Reading a nanobody interface on a prophage protein

The binder covers a surface of strands and neighbouring loops, where nonpolar side chains lie among acidic ones. This surface belongs to a prophage protein from Enterobacteriaceae, possibly a single domain of it, and the binder is a nanobody of 115 residues.

Target sequence: MMSTPFYKVRQLASSSGWQLRFEGRSDWLPIAAWANVEMCIDGDTVEIIIPCVASRDGCIEPTDMAAEIREVKHEQ

Starting nanobody: QVQLQESGGGLVQAGGSLRLSCAVSGITSTSDWRYWYRQAPGKQRELVAIIPWGRFPGYADSAKGRFTISRDNTKNTVYLQMDNLKPEDTAVYYCNAEDRGQSYWGQGTQVTVSS

Backbone model:
């Protein structure tokens, strides 16, 4: 089901140790926060958690477009 | 070719439980979003549950507290555990996957809850 997402952000939580990658890209970006959002899909409303990335302007923006997400362990 | 096959529907008494399964083939990515919808006769299809990236379930109000969506990536299978079923849950339940801008539907499985 394809729809234009409409986000009403209810809560943000900071994130550490998580990354996402967009479809068709090889680079991994840090997930800066987790957004608890209210999303409307075909007239039905759900509450879900989606990742946020830092934009070029320094804003933190939720995205539902990630192809993959992963947890990154610390290494030396 | 992407194929979705629902199973686990049937007849159950009110207050009972069912577990629906949706086996998926032809999608090898974990990036896709998985959905359960239902449609009762004469009604519009409605969203029941969603599980983005197999990780963060969401529920419509009608399902909260009673239904649980989950995904087993080793079997590429999505489940809907339905507890405390009510007659108004009677419907055909469809699983749906979106992958790279394409939407795929199963044939549906009937759930009937008797009073």
């Amino acid at each position: 089901m394809m729809s234009t997402p409409f986000y009403k952000v209810r809560q943000l939580a900071s994130s550490s140790g998580w990354q996402l990658r967009f479809e068709g890209r090889s680079d991994w970006l840090p997930i800066a926060a987790w957004a608890n959002v209210e999303m409307c899909i075909d007239g039905d409303t759900v509450e879900i958690i989606i990742p946020c990335v830092a934009s070029r302007d320094g804003c933190i923006e939720p995205t539902d477009m990630a192809a993959e997400i992963r947890e990154v362990k610390h290494e030396q | 070719q992407v194929q979705l096959q629902e199973s686990g529907g049937g007849l159950v008494q009110a207050g009972g439980s069912l577990r629906l399964s949706c086996a998926v083939s032809g999608i090898t990515s974990t990036s896709d979003w998985r959905y359960w919808y239902r449609q009762a006769p004469g009604k519009q299809r409605e969203l029941v549950a969603i599980i983005p990236w197999g990780r963060f379930p969401g529920y419509a109000d009608s399902a909260k507290g009673r239904f649980t969506i989950s995904r087993d990536n080793t079997k590429n299978t999505v489940y809907l555990q339905m507890d405390n079923l009510k007659p108004e849950d009677t419907a055909v339940y469809y699983c749906n996957a979106e992958d790279r801008g394409q939407s795929y539907w199963g044939q549906g499985t009937q759930v009937t809850v008797s009073s």

All structures and effects on binding described here are computed, and none is measured. Numbering runs sequentially along each chain and follows no antibody scheme. Every mutation is in the binder, either in its framework or in its binding loops, CDR1, CDR2 and CDR3. Each trial is built on, and compared with, the best design so far.

Trial 1. Problem: What does Arg55Ile, which removes a positive charge from CDR2, do to binding? Solution: Predicted binding is unchanged. Isoleucine lies against target Trp18 and Ile69 just as arginine does, although binder Phe56 loses touch with Ile69. With nonpolar partners like these, the charge appears dispensable. The starting design stays.

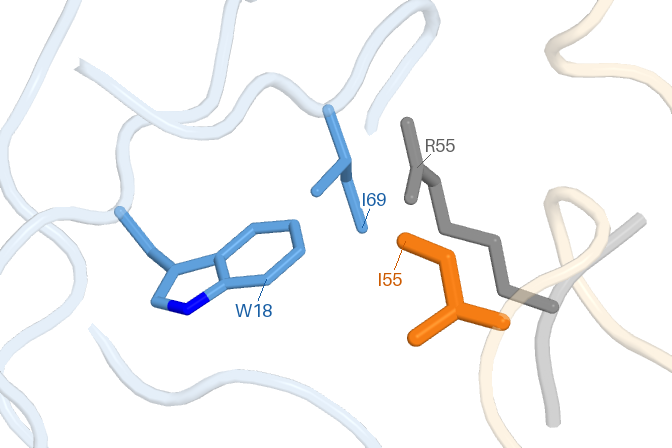
Arg55Ile beside target Trp18 and Ile69, with the old side chain in gray, the new one in orange and target residues in blue. These views use one predicted model apiece and draw its polar contacts as dashes; the text follows the consensus of the predictions, so the two can differ.

Trial 2. Problem: How does the design respond to Trp53Asn, a small polar residue in place of a large aromatic one in CDR2? Solution: Predicted affinity decreases, and the mutation is dropped. Trp53 rests on target Ile50, Pro51, Asp64, Ala66 and Ile69 and hydrogen-bonds to the backbone of Ala66. The variant cannot be placed reliably on the target, which suggests that the starting arrangement depends on a ring covering this largely hydrophobic patch.

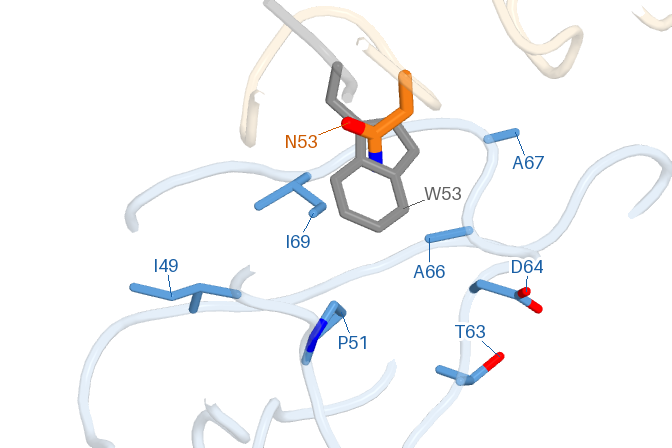
Trp53Asn with target Ile49, Pro51, Thr63, Asp64, Ala66, Ala67 and Ile69.

Trial 3. Problem: What about Trp53Phe, a smaller ring at the same position? Solution: Predicted binding is unchanged. Phenylalanine still covers target Ile50, Pro51, Ala66 and Ile69, but gives up Asp64 and the hydrogen bond. Binder Ser31 gains a hydrogen bond to the backbone of target Ile69, and binder Trp33 reaches target Ile50, while binder Phe56 leaves Ile69. Nonpolar coverage seems sufficient in this arrangement, but with no gain, Trp53 stays.

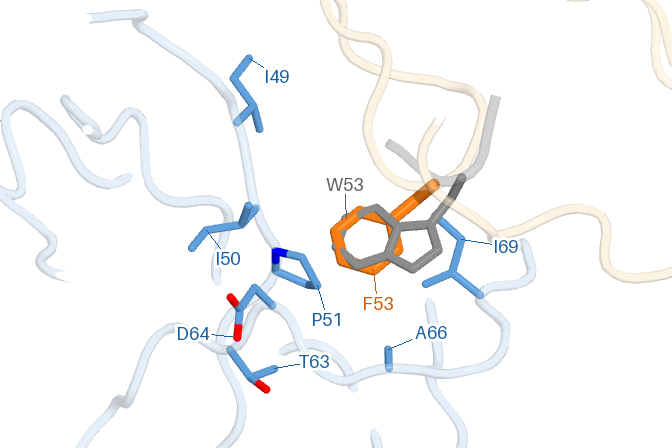
Trp53Phe with target Ile49, Ile50, Pro51, Thr63, Asp64, Ala66 and Ile69.

Trial 4. Problem: What follows from two conservative CDR2 mutations together, Arg55Lys and Phe56Tyr? Solution: The variant is expected to be a weaker binder and is set aside. Beforehand, Arg55 touches target Trp18 and Ile69, and Phe56 touches Trp34, Ile49 and Ile69. Afterwards, the model finds no dependable binding position. A hydroxyl may suit these hydrophobic neighbours poorly, but this trial cannot separate the two mutations.

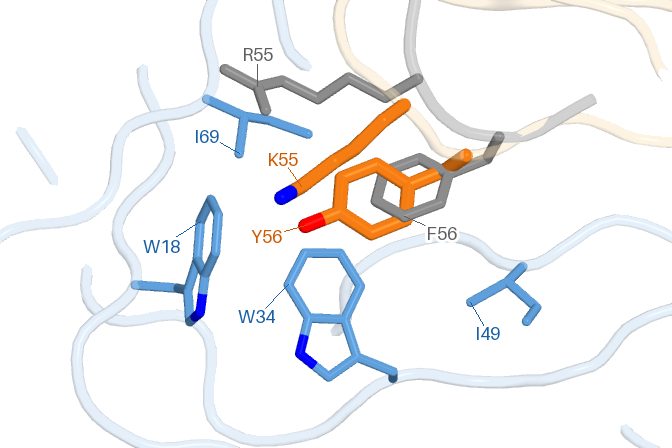
Arg55Lys and Phe56Tyr with target Trp18, Trp34, Ile49 and Ile69.

Trial 5. Problem: What happens when Gln102Gly removes a side chain from CDR3? Solution: Predicted affinity holds level. Neither residue makes lasting contact with the target, which fits the lack of effect. Binder Tyr35 picks up a contact with target Ile41 to no evident benefit, and the mutation is not kept.

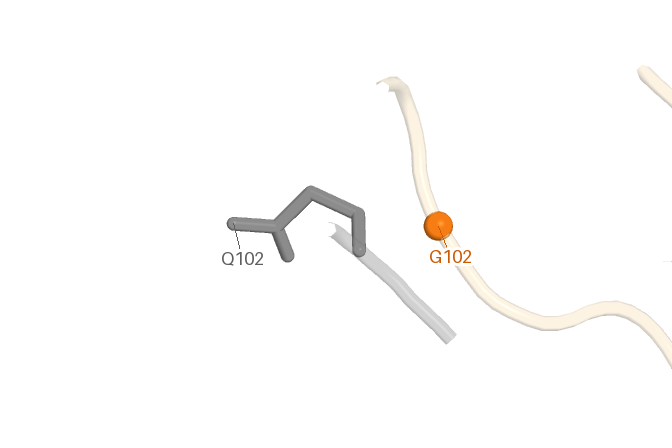
Gln102Gly, with no target residue near enough to be drawn.

Trial 6. Problem: How does Ser29Asp, which adds a negative charge to CDR1, fare? Solution: Predicted binding is unchanged. The serine has no consistent partner, whereas the aspartate sits near the like charge of target Glu68, and binder Trp53 loses its contact with target Asp64. Any repulsion is apparently mild, perhaps because water screens it. The starting design remains the best design so far.

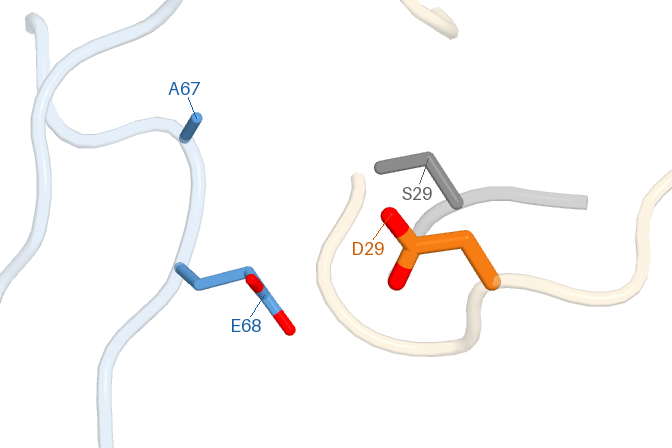
Ser29Asp near target Ala67 and Glu68.

Trial 7. Problem: What is the effect of placing aliphatic residues in CDR1 and CDR3 with Trp33Leu and Arg100Ile? Solution: Predicted binding is reduced, so neither is kept. Trp33 lies against target Met39, Ile48 and Asp64, and Arg100 against Glu23. With both replaced, the binder's placement becomes uncertain. The cause could be the loss of a broad ring, the loss of a positive charge beside an acid, or both.

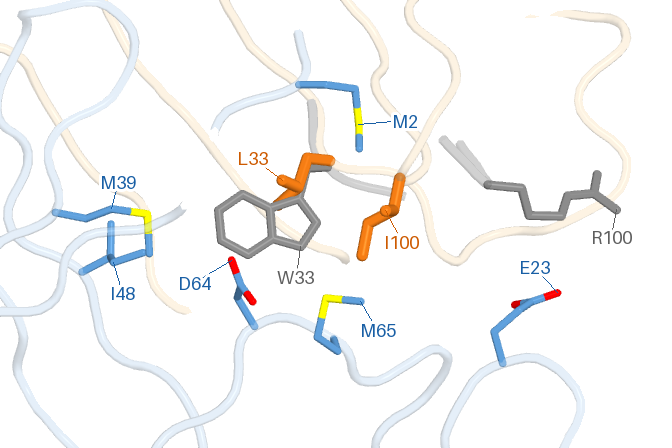
Trp33Leu and Arg100Ile, laid onto the earlier design's pose, with target Met2, Glu23, Met39, Ile48, Asp64 and Met65.

Trial 8. Problem: What happens in CDR2 when Pro52Leu is combined with Arg55Ile? Solution: Predicted binding is improved, and both mutations are carried forward. Proline only grazes target Ile48, whereas leucine packs against it. Ile55 keeps target Ile69 but leaves Trp18. The whole binder shifts: its Phe56 gains target Ile48 and Pro51, and its Tyr59 forms a backbone-to-backbone hydrogen bond with target Glu47. Meanwhile, binder Trp33 leaves Ile48, and binder Trp53 leaves Pro51 and Ile69. Since Arg55Ile alone is neutral, leucine probably makes the difference, through its longer reach or a less constrained backbone, though it is not tested without Ile55.

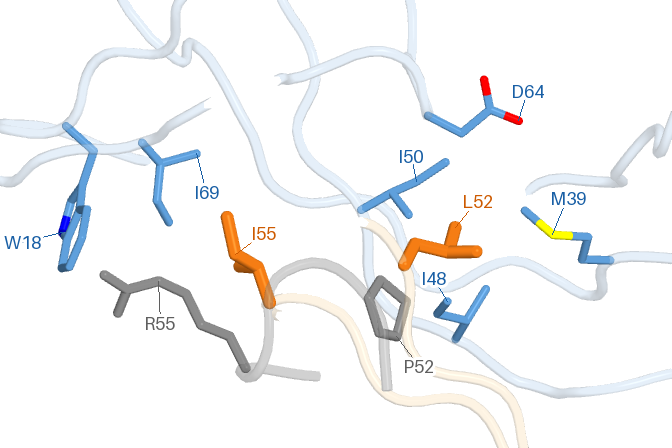
Pro52Leu and Arg55Ile with target Trp18, Met39, Ile48, Ile50, Asp64 and Ile69.

Trial 9. Problem: What does Trp53Asn do in this shifted design? Solution: Predicted affinity increases, and Asn53 joins the best design so far. After the shift, Trp53 touches target Met65 and Ala66 and hydrogen-bonds to the backbone of Asp64 and Ala66. Asparagine preserves that hydrogen bonding with much less bulk. Binder Leu52 now reaches target Asp64, although binder Asp61 comes near the like charge of target Glu47. The likely difference from trial 2 is that Phe56 now covers the hydrophobic patch, leaving position 53 a mainly polar job. The same mutation can have opposite effects in different settings.

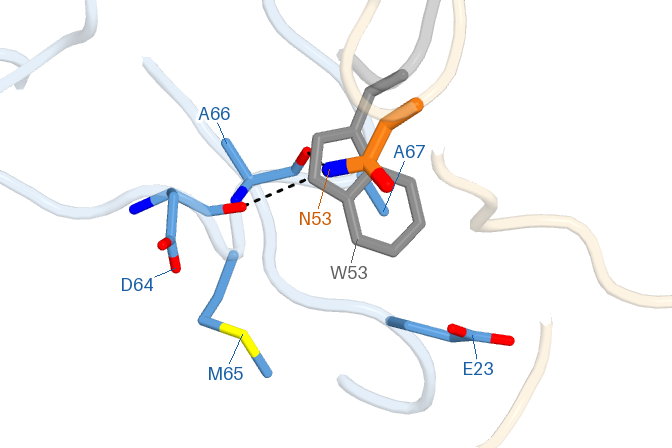
Trp53Asn with target Glu23, Asp64, Met65, Ala66 and Ala67.

Trial 10. Problem: How does a longer, nonpolar side chain in CDR1, Ser29Met, affect the design? Solution: Predicted binding is unchanged. Serine brushes target Glu23, and methionine finds no regular partner. Together with the aspartate result, this suggests that position 29 contributes little. Ser29 is retained.

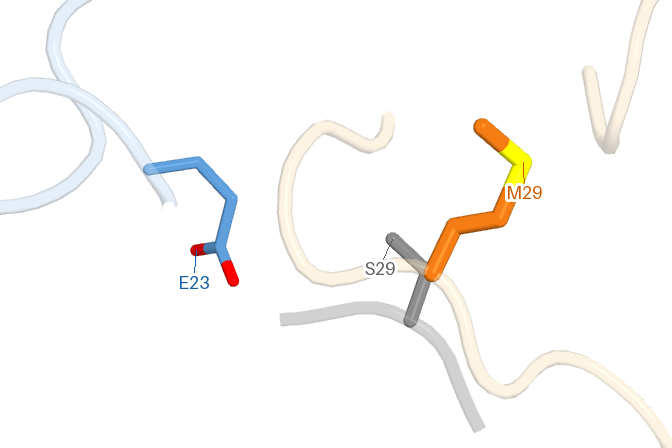
Ser29Met near target Glu23.

Trial 11. Problem: What comes of Tyr59Arg, which trades a CDR2 ring for a positive charge? Solution: Predicted affinity decreases sharply, and the mutation is discarded. The backbone hydrogen bond to target Glu47 survives, but binder Lys64 loses its contact with that glutamate, and binder Leu52 loses target Asp64. On the other hand, binder Tyr35 gains target Ile41, and binder Asp61 moves away from Glu47. These changes do not readily explain so large a drop. Tyrosine may help support the binder's own structure.

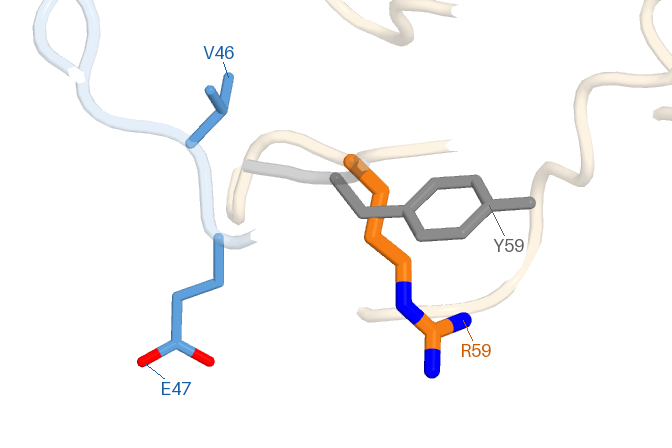
Tyr59Arg beside target Val46 and Glu47.

Trial 12. Problem: What does Phe56Tyr do by itself, adding only a hydroxyl to this CDR2 ring? Solution: The variant is expected to be a much weaker binder, so Phe56 stays. Both rings touch target Ile48, Ile50, Pro51, Ala66 and Ile69. Elsewhere, binder Trp33 and Leu52 lose target Asp64, and the backbone hydrogen bond between binder Leu47 and target Asp44 disappears. A plausible reading is that the hydroxyl fits badly in this nonpolar site and nudges the rest of the interface out of place.

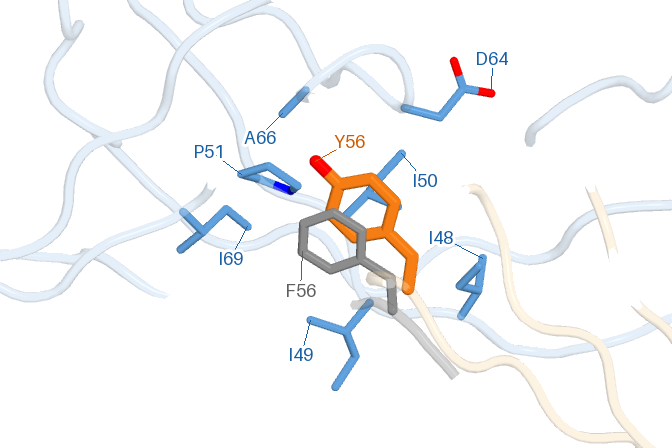
Phe56Tyr among target Ile48, Ile49, Ile50, Pro51, Asp64, Ala66 and Ile69.

Trial 13. Problem: What is the effect of shortening an acidic CDR3 side chain with Glu98Asp? Solution: Predicted affinity stays about the same. Either acid makes only glancing contact with target Met2, so length seems to matter little here. Binder Leu52 loses target Asp64 without apparent cost, which cautions against blaming that contact alone for the drops in trials 11 and 12. Glu98 remains.

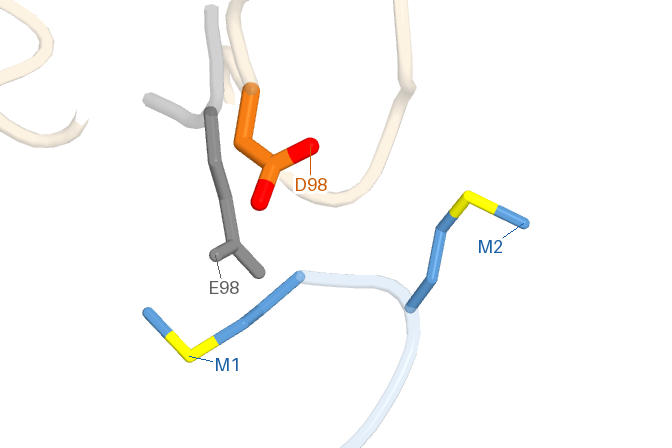
Glu98Asp near target Met1 and Met2.

Trial 14. Problem: How does Phe56Leu, an aliphatic replacement for the CDR2 ring, compare? Solution: Predicted binding is reduced, and the mutation is not adopted. Leucine holds on to target Pro51 but loses Ile48, Ile50, Ala66 and Ile69. Being hydrophobic is apparently not enough. Taken with the tyrosine result, the site seems to need a side chain that is both broad and entirely nonpolar.

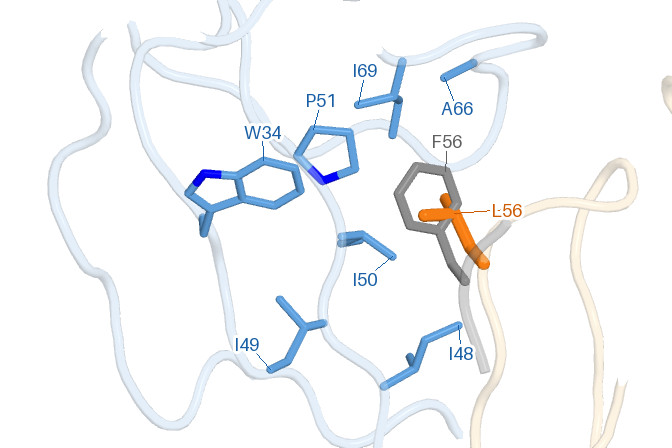
Phe56Leu among target Trp34, Ile48, Ile49, Ile50, Pro51, Ala66 and Ile69.

Trial 15. Problem: What do the nonpolar mutations Thr30Ile in CDR1 and Glu98Leu in CDR3 do together? Solution: Predicted binding is unchanged. Light contacts become firmer, with Ile30 against target Glu23 and Leu98 against target Met2. These peripheral contacts may be worth little, or the two effects may cancel. Neither mutation is carried forward.

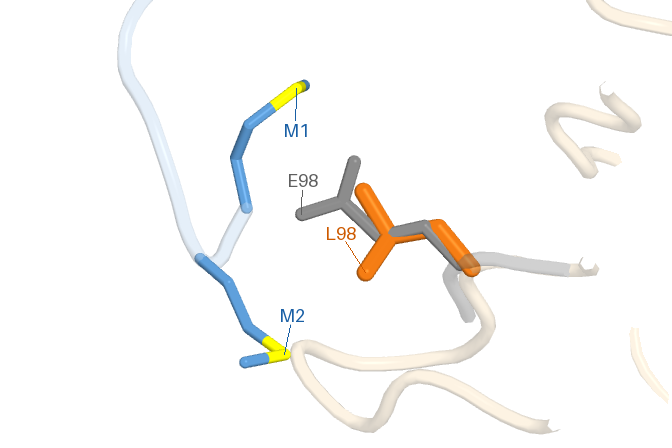
Glu98Leu near target Met1 and Met2.

Trial 16. Problem: What does Gln102Gly do in CDR3 now that CDR2 carries Leu52, Asn53 and Ile55? Solution: The variant is expected to be a stronger binder and becomes the best design so far. Glutamine has no stable contact, and glycine only skims target Met1. The gains lie elsewhere: binder Trp33 meets target Met2, and binder Ile50 and Leu52 both meet target Met39. Removing the side chain may let the binder settle closer, an indirect benefit apparently unavailable in the arrangement of trial 5.

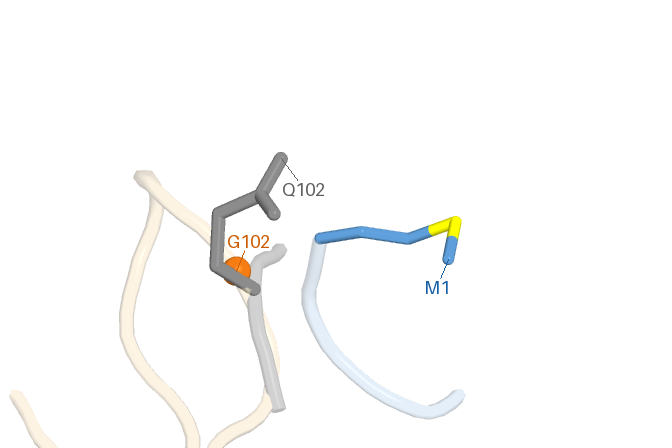
Gln102Gly near target Met1.

Trial 17. Problem: What happens when Ser31Thr adds a methyl group in CDR1? Solution: Predicted affinity is essentially unchanged. Serine touches target Glu23 and hydrogen-bonds to it, while threonine gives that up for a faint contact with target Met2. The hydrogen bond therefore seems to add little, and Ser31 stays.

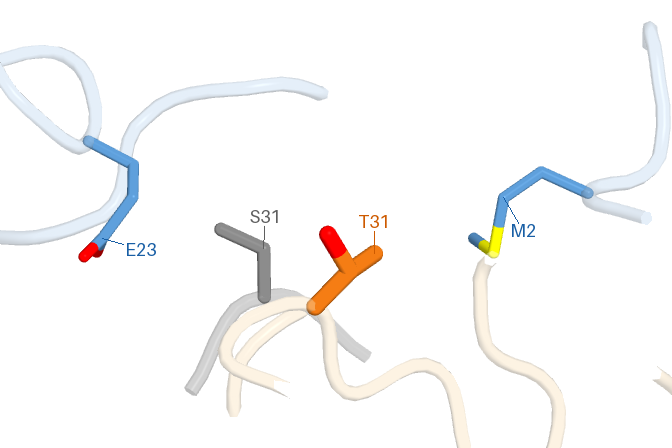
Ser31Thr with target Met2 and Glu23.

The best design overall comes from trial 16 and carries Pro52Leu, Trp53Asn, Arg55Ile and Gln102Gly. Its predicted binding is greatly improved over the start, and its interface is modelled with confidence.

Final nanobody: QVQLQESGGGLVQAGGSLRLSCAVSGITSTSDWRYWYRQAPGKQRELVAIILNGIFPGYADSAKGRFTISRDNTKNTVYLQMDNLKPEDTAVYYCNAEDRGGSYWGQGTQVTVSS

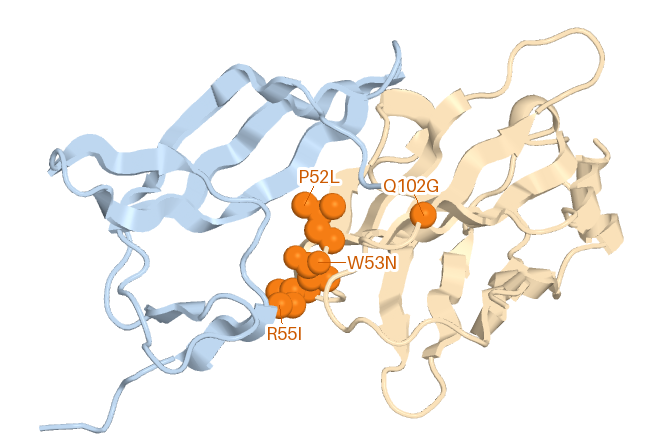
The whole final complex, with the target in pale blue, the binder in pale orange and side chains that differ from the start as orange spheres.

What does this target want from a binder? The predictions favor a hydrophobic centre supplied by CDR2. Binder Phe56 covers target Ile48, Ile50, Pro51, Ala66 and Ile69, and binder Leu52 packs against target Met39, Ile48 and Asp64. Binder Ile50 adds to the cover of Met39, while Ile55 lies along target Ala67, Glu68 and Ile69. Binder Trp33 spans target Met2, Pro5, Met39 and Asp64, though it is never tested alone. With this centre in place, the predictions favor a small hydrogen-bonding residue, asparagine, at position 53, facing the backbone of target Asp64 and Ala66, and glycine at position 102.

Polar contacts surround the centre in the final model. Binder Leu47 and Tyr59 hydrogen-bond through their backbones to target Asp44 and Glu47, respectively, and binder Lys64 forms a salt bridge with Glu47 despite the nearby binder Asp61. Binder Ser31 and Glu98 hydrogen-bond to target Glu23 and Ser3, respectively, but the replacements tried at binder positions 29, 30, 31 and 98 make little predicted difference.

The predictions argue against adding a hydroxyl to Phe56 or shrinking it to leucine, against replacing Tyr59 with arginine, and against exchanging the ring at position 53 for a small polar residue before another side chain covers the target's hydrophobic patch.